# Side chain by side chain: a nanobody for a DUF2267 protein

The target is a DUF2267 domain-containing protein from Hyphomicrobiales.

Target sequence: MDELVTRLSTAAHIDAARATAAVKAILVFLDKEAPTDAVGDLMDALPGSRQALFDAKAENGEPEGFAGFGAMAAYHALTAVGLSGSEVQIVTKELLAHAREKAGEETVGRIVGSIPGLEAFI

Starting nanobody, numbered sequentially along the chain: QVQLQESGGGLVQPGGSLRLSCAASGSLEDFAFIGWYRQAPGKQRELVAAIFLDDGTMYADSVKGRFTISRDNAKNTVYLQMNSLKPEDTAVYYCTAVDREEFEEYWGQGTQVTVSS

Modelled complex:
Amino acid sequence: MDELVTRLSTAAHIDAARATAAVKAILVFLDKEAPTDAVGDLMDALPGSRQALFDAKAENGEPEGFAGFGAMAAYHALTAVGLSGSEVQIVTKELLAHAREKAGEETVGRIVGSIPGLEAFI
Amino acid sequence: QVQLQESGGGLVQPGGSLRLSCAASGSLEDFAFIGWYRQAPGKQRELVAAIFLDDGTMYADSVKGRFTISRDNAKNTVYLQMNSLKPEDTAVYYCTAVDREEFEEYWGQGTQVTVSS
Repeated sequence: MDELVTRLSTAAHIDAARATAAVKAILVFLDKEAPTDAVGDLMDALPGSRQALFDAKAENGEPEGFAGFGAMAAYHALTAVGLSGSEVQIVTKELLAHAREKAGEETVGRIVGSIPGLEAFI
Repeated sequence: QVQLQESGGGLVQPGGSLRLSCAASGSLEDFAFIGWYRQAPGKQRELVAAIFLDDGTMYADSVKGRFTISRDNAKNTVYLQMNSLKPEDTAVYYCTAVDREEFEEYWGQGTQVTVSS
């Protein structure tokens, strides 16, 4: 988690608090929208990610209103933590690059392919 | 400089139908997604329907089976067909889109839909 947060903070020129919030928002989104086995494989490859997901759910509860809207839900989850459109683009690309390095392209491909519209955001 | 213009709103009785149109100033293929929000007086806006580049569609549970989103790329227009309208569908309906190059969100000015006896 610290490695990923630092990577996103550097790439998007955002502070660590917003980078952490962005990672938590994406983990909550993936937990709801992506295949359970693929998300499990991803989190196994990202130390601290399961704790971050648990913490995010405890802090925010179960969000309503965005479930089932694919990449549109992801977009708005990230703008809700304060990211601009360009920052969303950078964070999404860098997070996916990091995930590919850690969990492999097959796992990330299953996640991206399962979410309507997400490929247009890469 | 993308412009979105909604039309097709109006007054309709419960059980009636309306078709909303959203005309874009450029190609629909320039957007990652195009969607419809609605906002009733004193309420938060809510997402109603979305269509993506791969023609995938998604709907709010409150409108599934009654509303259909579609697009006509030749006319650069997205449609929302609204059937079996209920008084709770009364709202201003907004067309929105996010461009795929810079991830900027654009909004139309809105069209009023009123469902009343």

All structures and changes in binding described here were computed, and none was checked by measurement.

## 1. F103V

The first replacement was F103V, in the nanobody's CDR3. The phenylalanine lay against target Y75, G85, Q89 and F121, and its backbone hydrogen-bonded to Y75.

Predicted affinity fell sharply relative to the starting design, which remained the current lead. The variant could not be placed reliably on the target. Valine is hydrophobic but short, and probably could not span the surface the ring had covered.

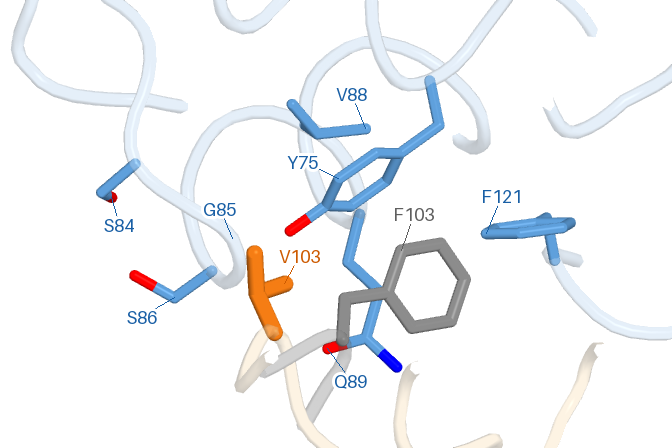
F103V, overlaid on the earlier pose near target Y75, G85, Q89 and F121, with the old side chain gray, the new one orange and target residues blue. Here and below, any dashes link polar atoms that lie close in one sampled model; the text follows the consensus of the predictions, so the two can differ.

## 2. L53I and F103R

This design combined L53I, at a CDR2 position with no consistent target contact, with F103R, which replaced the same CDR3 ring.

Predicted engagement with the target faded drastically, and no trustworthy binding arrangement emerged. Arginine has length, but its charge seems ill suited to a largely nonpolar site. A contribution from L53I could not be excluded.

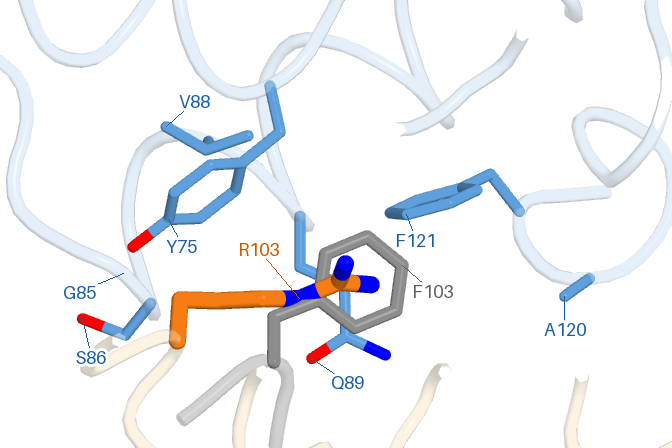
F103R with target Y75, G85, Q89 and F121.

## 3. F52Y and G56T

Both replacements were in CDR2. Binder F52 rested on target M72, P116 and G117, while G56 made no lasting contact.

The pair produced tighter predicted binding and became the current lead. Y52 stayed against G117 and hydrogen-bonded to the backbone of target F69 and M72. T56 only grazed P116, and binder Y37 lost contact with M72. Tyrosine's added hydroxyl is the likelier explanation, since it can anchor the ring to exposed backbone, though the replacements were not tested separately.

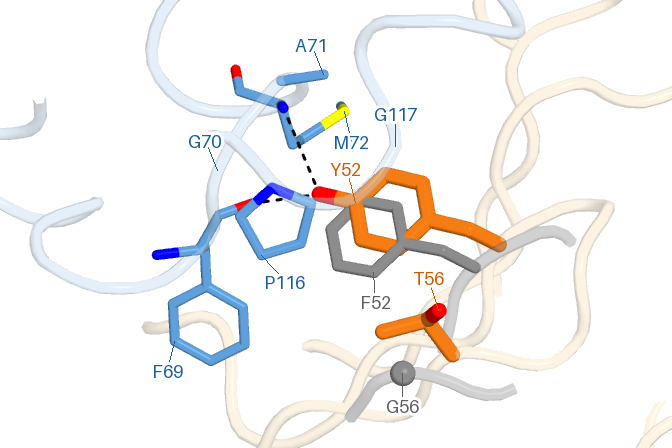
F52Y and G56T with target F69, M72, P116 and G117.

## 4. E104N

E104N removed a negative charge from a CDR3 residue that only brushed target Y75.

The variant likely ranked alongside the current lead as a binder and was not kept. Asparagine made the same glancing contact, and binder Y37 regained its contact with target M72. Position 104 seemed too peripheral for its charge to matter much.

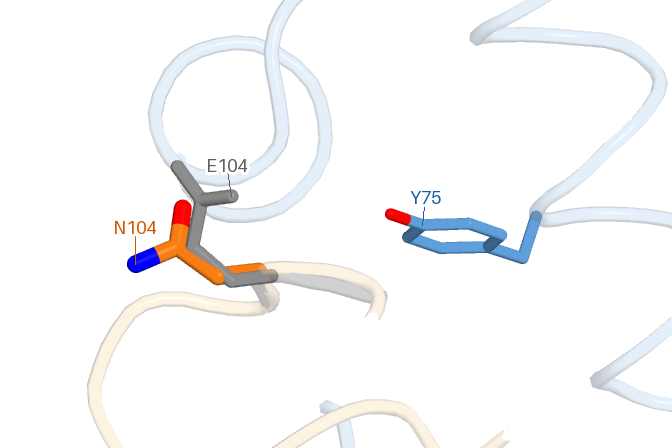
E104N beside target Y75.

## 5. M58D

M58D put a short acid in CDR2, where methionine lay across target G68, F69 and P116.

Modeling suggested that the binder retained its affinity, and the lead was unchanged. D58 still touched F69 and P116. Binder Y52 lost its hydrogen bonds to the target backbone and A50 left F69, but framework R45 reached target F66 and A67, and Y37 settled against H76. These gains and losses may have balanced.

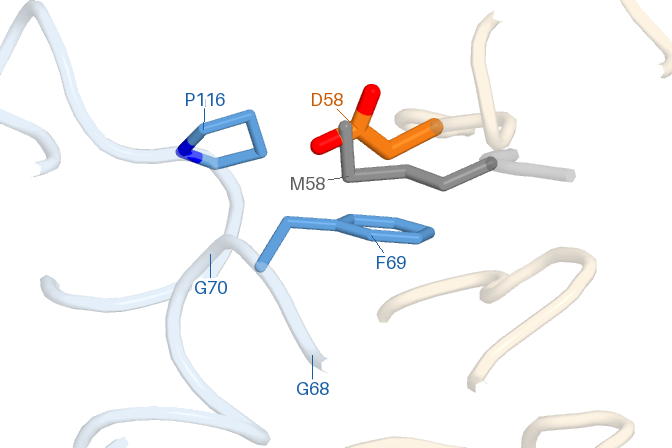
M58D with target G68, F69 and P116.

## 6. A32L and Y52R

A32L enlarged a CDR1 residue touching target F121. Y52R replaced the ring that sat on target G117 and bonded to the backbone of F69 and M72.

Together they made the predicted interaction weaker than the current lead's. R52 formed a salt bridge with target E119 in place of the tyrosine's contacts, and L32 merely skimmed A120. Binder M58 also left G68 and P116, and E101 lost its backbone bond to Q89. The salt bridge apparently could not repay these losses, though either replacement may have caused the decline.

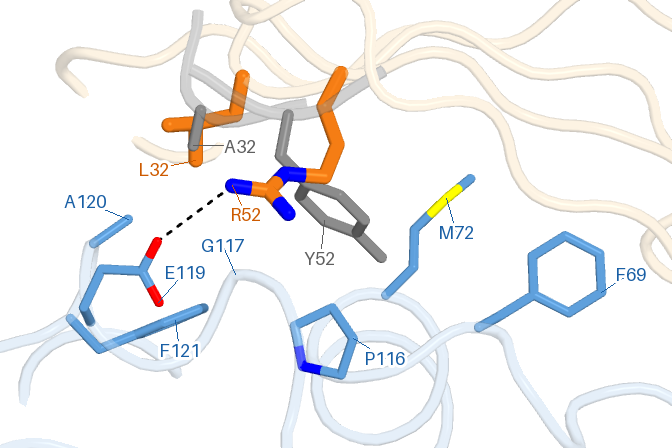
Y52R and A32L with target F69, M72, E119, A120 and F121.

## 7. E104R

E104R reversed the charge of the CDR3 glutamate at the edge of target Y75.

Predicted affinity stayed level with the current lead, which remained in place. Arginine also made only faint contact with Y75. With acidic, neutral and basic residues performing alike, this position appeared to contribute little.

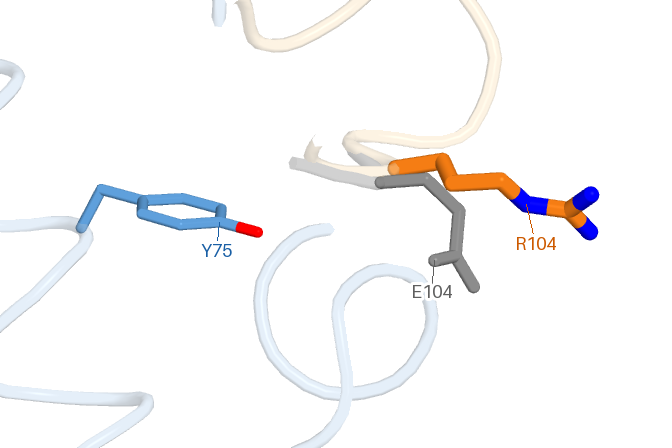
E104R beside target Y75.

## 8. Y52F and E105P

Y52F removed the hydroxyl from the tyrosine bonded to the backbone of target F69 and M72. E105P replaced a CDR3 glutamate that hydrogen-bonded to target H76.

Predicted engagement faded, and the pair was dropped. F52 lay against M72, P116 and G117 without hydrogen bonds, while P105 had only marginal contact with Y75. The bonds from binder Y37 to H76 and from binder E102 to S86 also disappeared. This fit a useful role for the hydroxyl, but proline's rigid backbone could equally have disturbed CDR3.

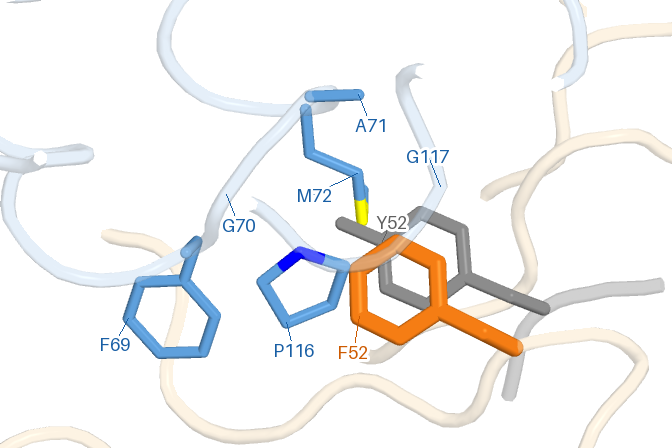
Y52F with target F69, M72, P116 and G117.

## 9. F33M and E102N

F33M replaced a CDR1 ring resting on target M72. E102N neutralized a CDR3 residue whose backbone hydrogen-bonded to that of target S86.

The result was tighter predicted binding, and both replacements entered the current lead. M33 touched target A71, M72, Y75 and F121, and N102 preserved the backbone bond. Binder Y52 gained contact with A71, while M58 left G68. Flexible methionine may have fitted this hydrophobic patch more closely, but the loss of charge at 102 could also have helped.

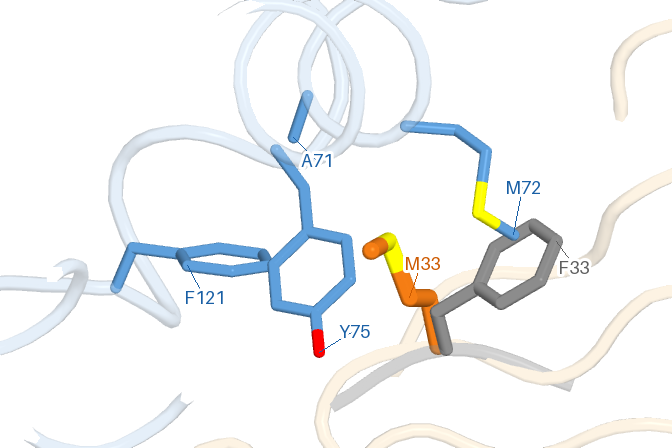
F33M with target A71, M72, Y75 and F121.

## 10. Y52M

Y52M came alone. By now the binder's tyrosine touched target A71, P116 and G117 and bonded to the backbone of F69 and M72.

The variant was predicted to rank below the current lead as a binder. Methionine kept only the G117 contact. It has neither a flat ring nor a hydroxyl, so hydrophobic bulk alone seemed insufficient here.

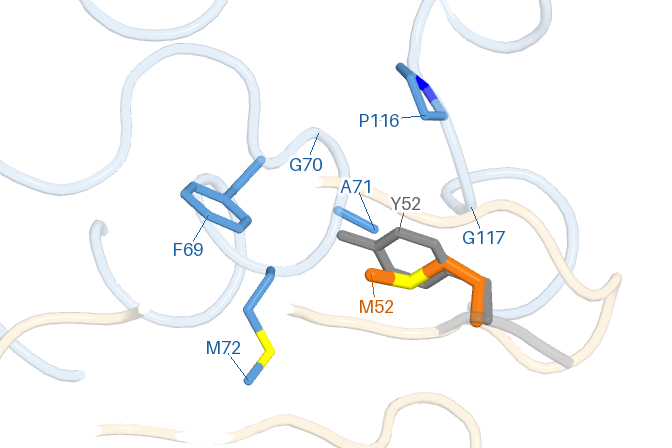
Y52M with target F69, A71, M72, P116 and G117.

## 11. F103N

F103N put a small polar amide in place of the CDR3 ring lying against target Y75, G85, Q89 and F121.

Modeling suggested that the binder lost much of its affinity, and its position on the target became uncertain. As with valine, the smaller side chain probably left the site underfilled, this time with a polar group facing nonpolar surface.

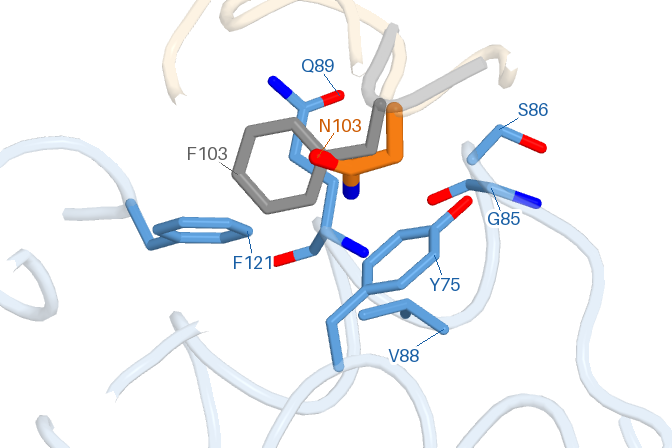
F103N, overlaid on the earlier pose near target Y75, G85, Q89 and F121.

## 12. G35D

G35D added an acidic side chain in CDR1, where glycine only just reached target M72.

This made the predicted interaction weaker than the current lead's. D35 pressed against M72, and binder A32 and L53 gained contact with A120, as did Y37 with M72. However, binder M33 left A71, A60 left F69, and N102 lost its bond to S86. A charge crowded against methionine was probably unfavorable, and the extra bulk may have shifted the fit.

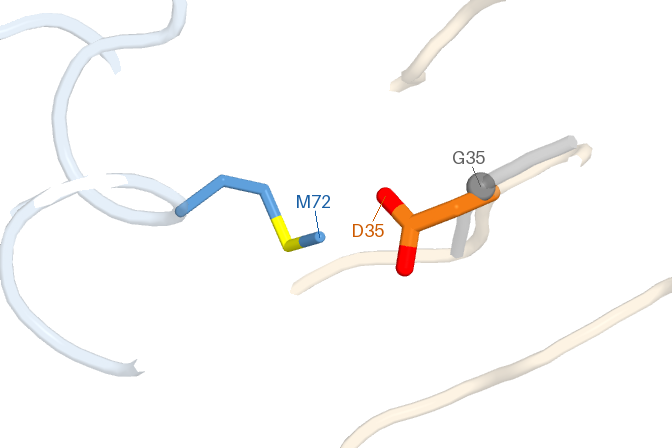
G35D beside target M72.

## 13. V98I

V98I slightly lengthened a CDR3 side chain that rested on target Y75.

Predicted affinity rose, making this design the current lead. Isoleucine kept Y75 and also reached target M72 and F121. Binder Y52 gained packing against M72, although E105 lost its hydrogen bond to H76. The added carbon probably filled space among these hydrophobic residues, more than compensating for that bond.

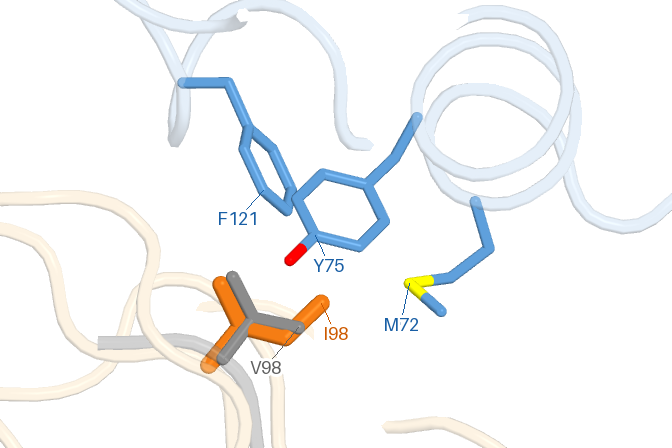
V98I with target M72, Y75 and F121.

## 14. T56L and I98V

T56L enlarged the CDR2 residue grazing target P116. I98V shortened the isoleucine that touched target M72, Y75 and F121.

Predicted engagement faded sharply, so the lead kept T56 and I98. L56 made fuller contact with P116, but V98 no longer reached M72. Binder Y37 and E105 gained contacts with H76, while Y52 left A71, and the backbone bonds from binder R100 to Q89 and N102 to S86 vanished. Undoing V98I probably explained part of the drop, and leucine may have added to it by displacing the binder.

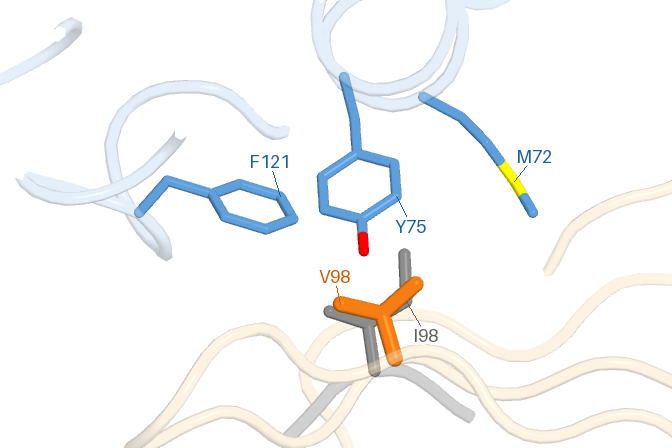
I98V with target M72, Y75 and F121.

## 15. M58W

M58W introduced a bulky ring system in CDR2, where methionine touched target F69 and P116.

It produced much weaker predicted binding. Tryptophan kept both contacts and added G68, but binder L47 lost target F66 and F69, and A50 lost F69. New contacts from binder Y37 and T96 around target M72 and H76 evidently did not compensate. Since aspartate had been tolerated, the likely problem was size, with tryptophan wedging its neighbors away from the target's loop.

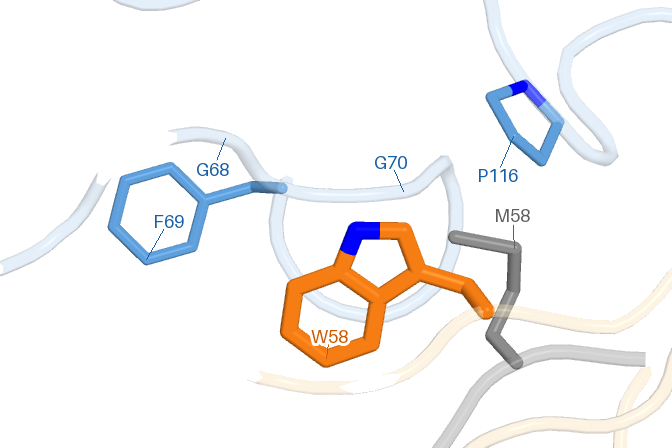
M58W with target G68, F69 and P116.

## 16. Y59R

Y59R exchanged a CDR2 tyrosine, in only light contact with target F69, for a positively charged residue.

The variant likely ranked alongside the current lead as a binder and was not adopted. Arginine brushed F69 in the same way, suggesting that this side chain lay mostly outside the interface.

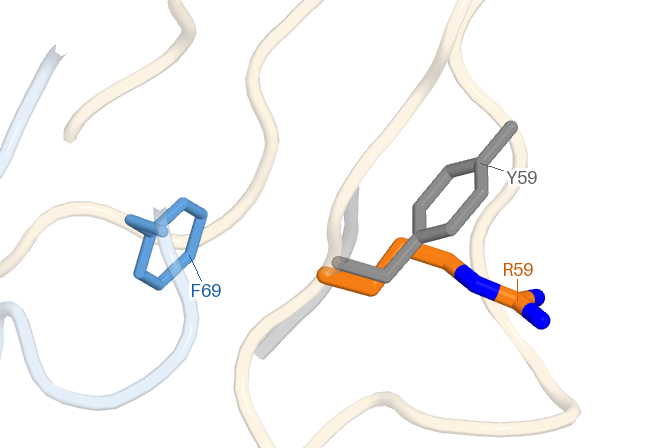
Y59R beside target F69.

## 17. M33F and E101A

M33F restored the original CDR1 ring where methionine now touched target M72 and F121. E101A trimmed a CDR3 residue whose backbone hydrogen-bonded to target Q89.

Modeling suggested that the binder retained its affinity, and the lead kept M33 and E101. F33 touched the same target residues, and A101 preserved the bond, which needs no particular side chain. Unless the replacements offset each other, methionine held little advantage in this setting, leaving its share of the gain in design 9 uncertain.

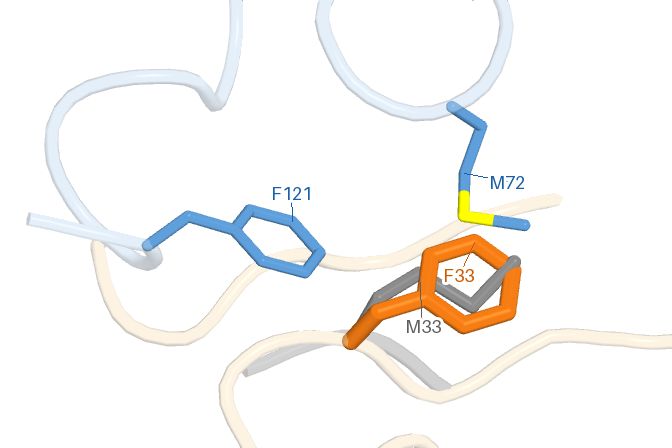
M33F with target M72 and F121.

## 18. A32L and F103H

A32L enlarged the CDR1 alanine lying against target A120 and F121. F103H substituted a smaller, more polar ring for the one touching target Y75, G85, V88, Q89 and F121.

The pair made the predicted interaction far weaker than the current lead's. L32 kept alanine's contacts. H103 held the backbone bond to Y75 but no longer packed against Y75 or V88. Binder Y52 also left A71, and R100 lost its bond to Q89. Histidine was the likelier cause, given the other results at 103, although A32L was never tried alone.

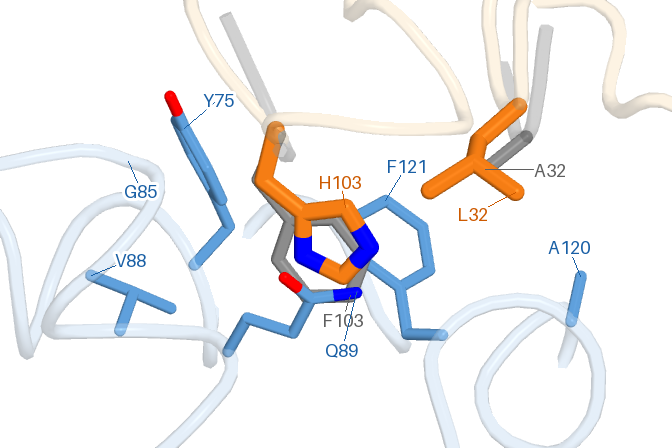
F103H and A32L with target Y75, V88, Q89, A120 and F121.

## 19. D54Y

D54Y replaced a CDR2 aspartate that sat close to target E119, another negative charge.

Predicted affinity rose, and the variant became the current lead. Tyrosine lay against target E119 and A120. It probably both relieved the repulsion and added contact surface, though this design could not separate those effects.

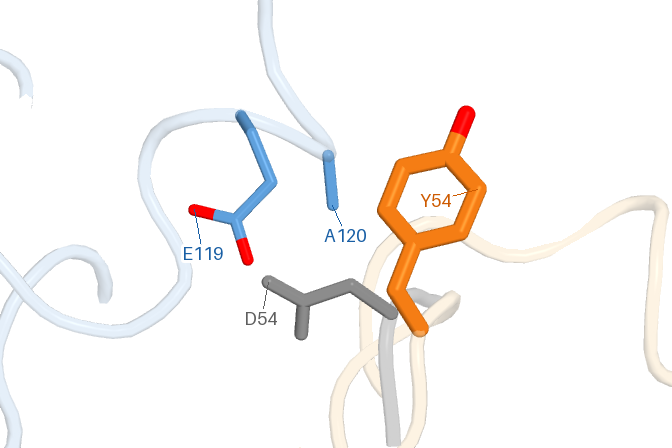
D54Y with target E119 and A120.

## The best design

Design 19 was the best overall and was predicted to bind far better than the starting nanobody, with a confidently modeled interface. It carried F33M, F52Y, D54Y, G56T, V98I and E102N.

Final sequence: QVQLQESGGGLVQPGGSLRLSCAASGSLEDFAMIGWYRQAPGKQRELVAAIYLYDTTMYADSVKGRFTISRDNAKNTVYLQMNSLKPEDTAVYYCTAIDRENFEEYWGQGTQVTVSS

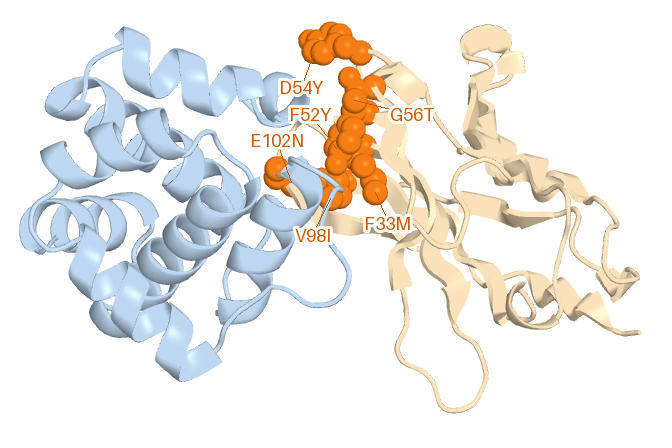
The final complex, with the target pale blue, the binder pale orange and side chains that differ from the start shown as orange spheres.

## What this target wants

The predictions favor close hydrophobic packing on the helical surface formed by target M72, Y75 and F121. Binder position 103 was especially sensitive: phenylalanine reached from F121 to G85, V88 and Q89, and every design with a smaller or more polar residue there fared far worse. Isoleucine suited 98 better than valine, while either methionine or phenylalanine appeared workable at 33.

In CDR2, the predictions favor tyrosine at 52, where it combined ring packing with hydrogen bonds to the backbone of target F69 and M72. They also favor tyrosine over aspartate at 54, beside target E119. Binder L47, A50, M58 and A60 covered target F69, with Y37 bonding to H76. Binder 101 and 102 held target Q89 and S86 through their backbones, and 59 and 104 tolerated changes in charge.

The predictions argue against shrinking the ring at 103, giving up tyrosine at 52, forcing tryptophan into 58, or placing an acid at 35 or 54. A new contact was not enough by itself, because several replacements touched more of the target while their neighbors lost hold.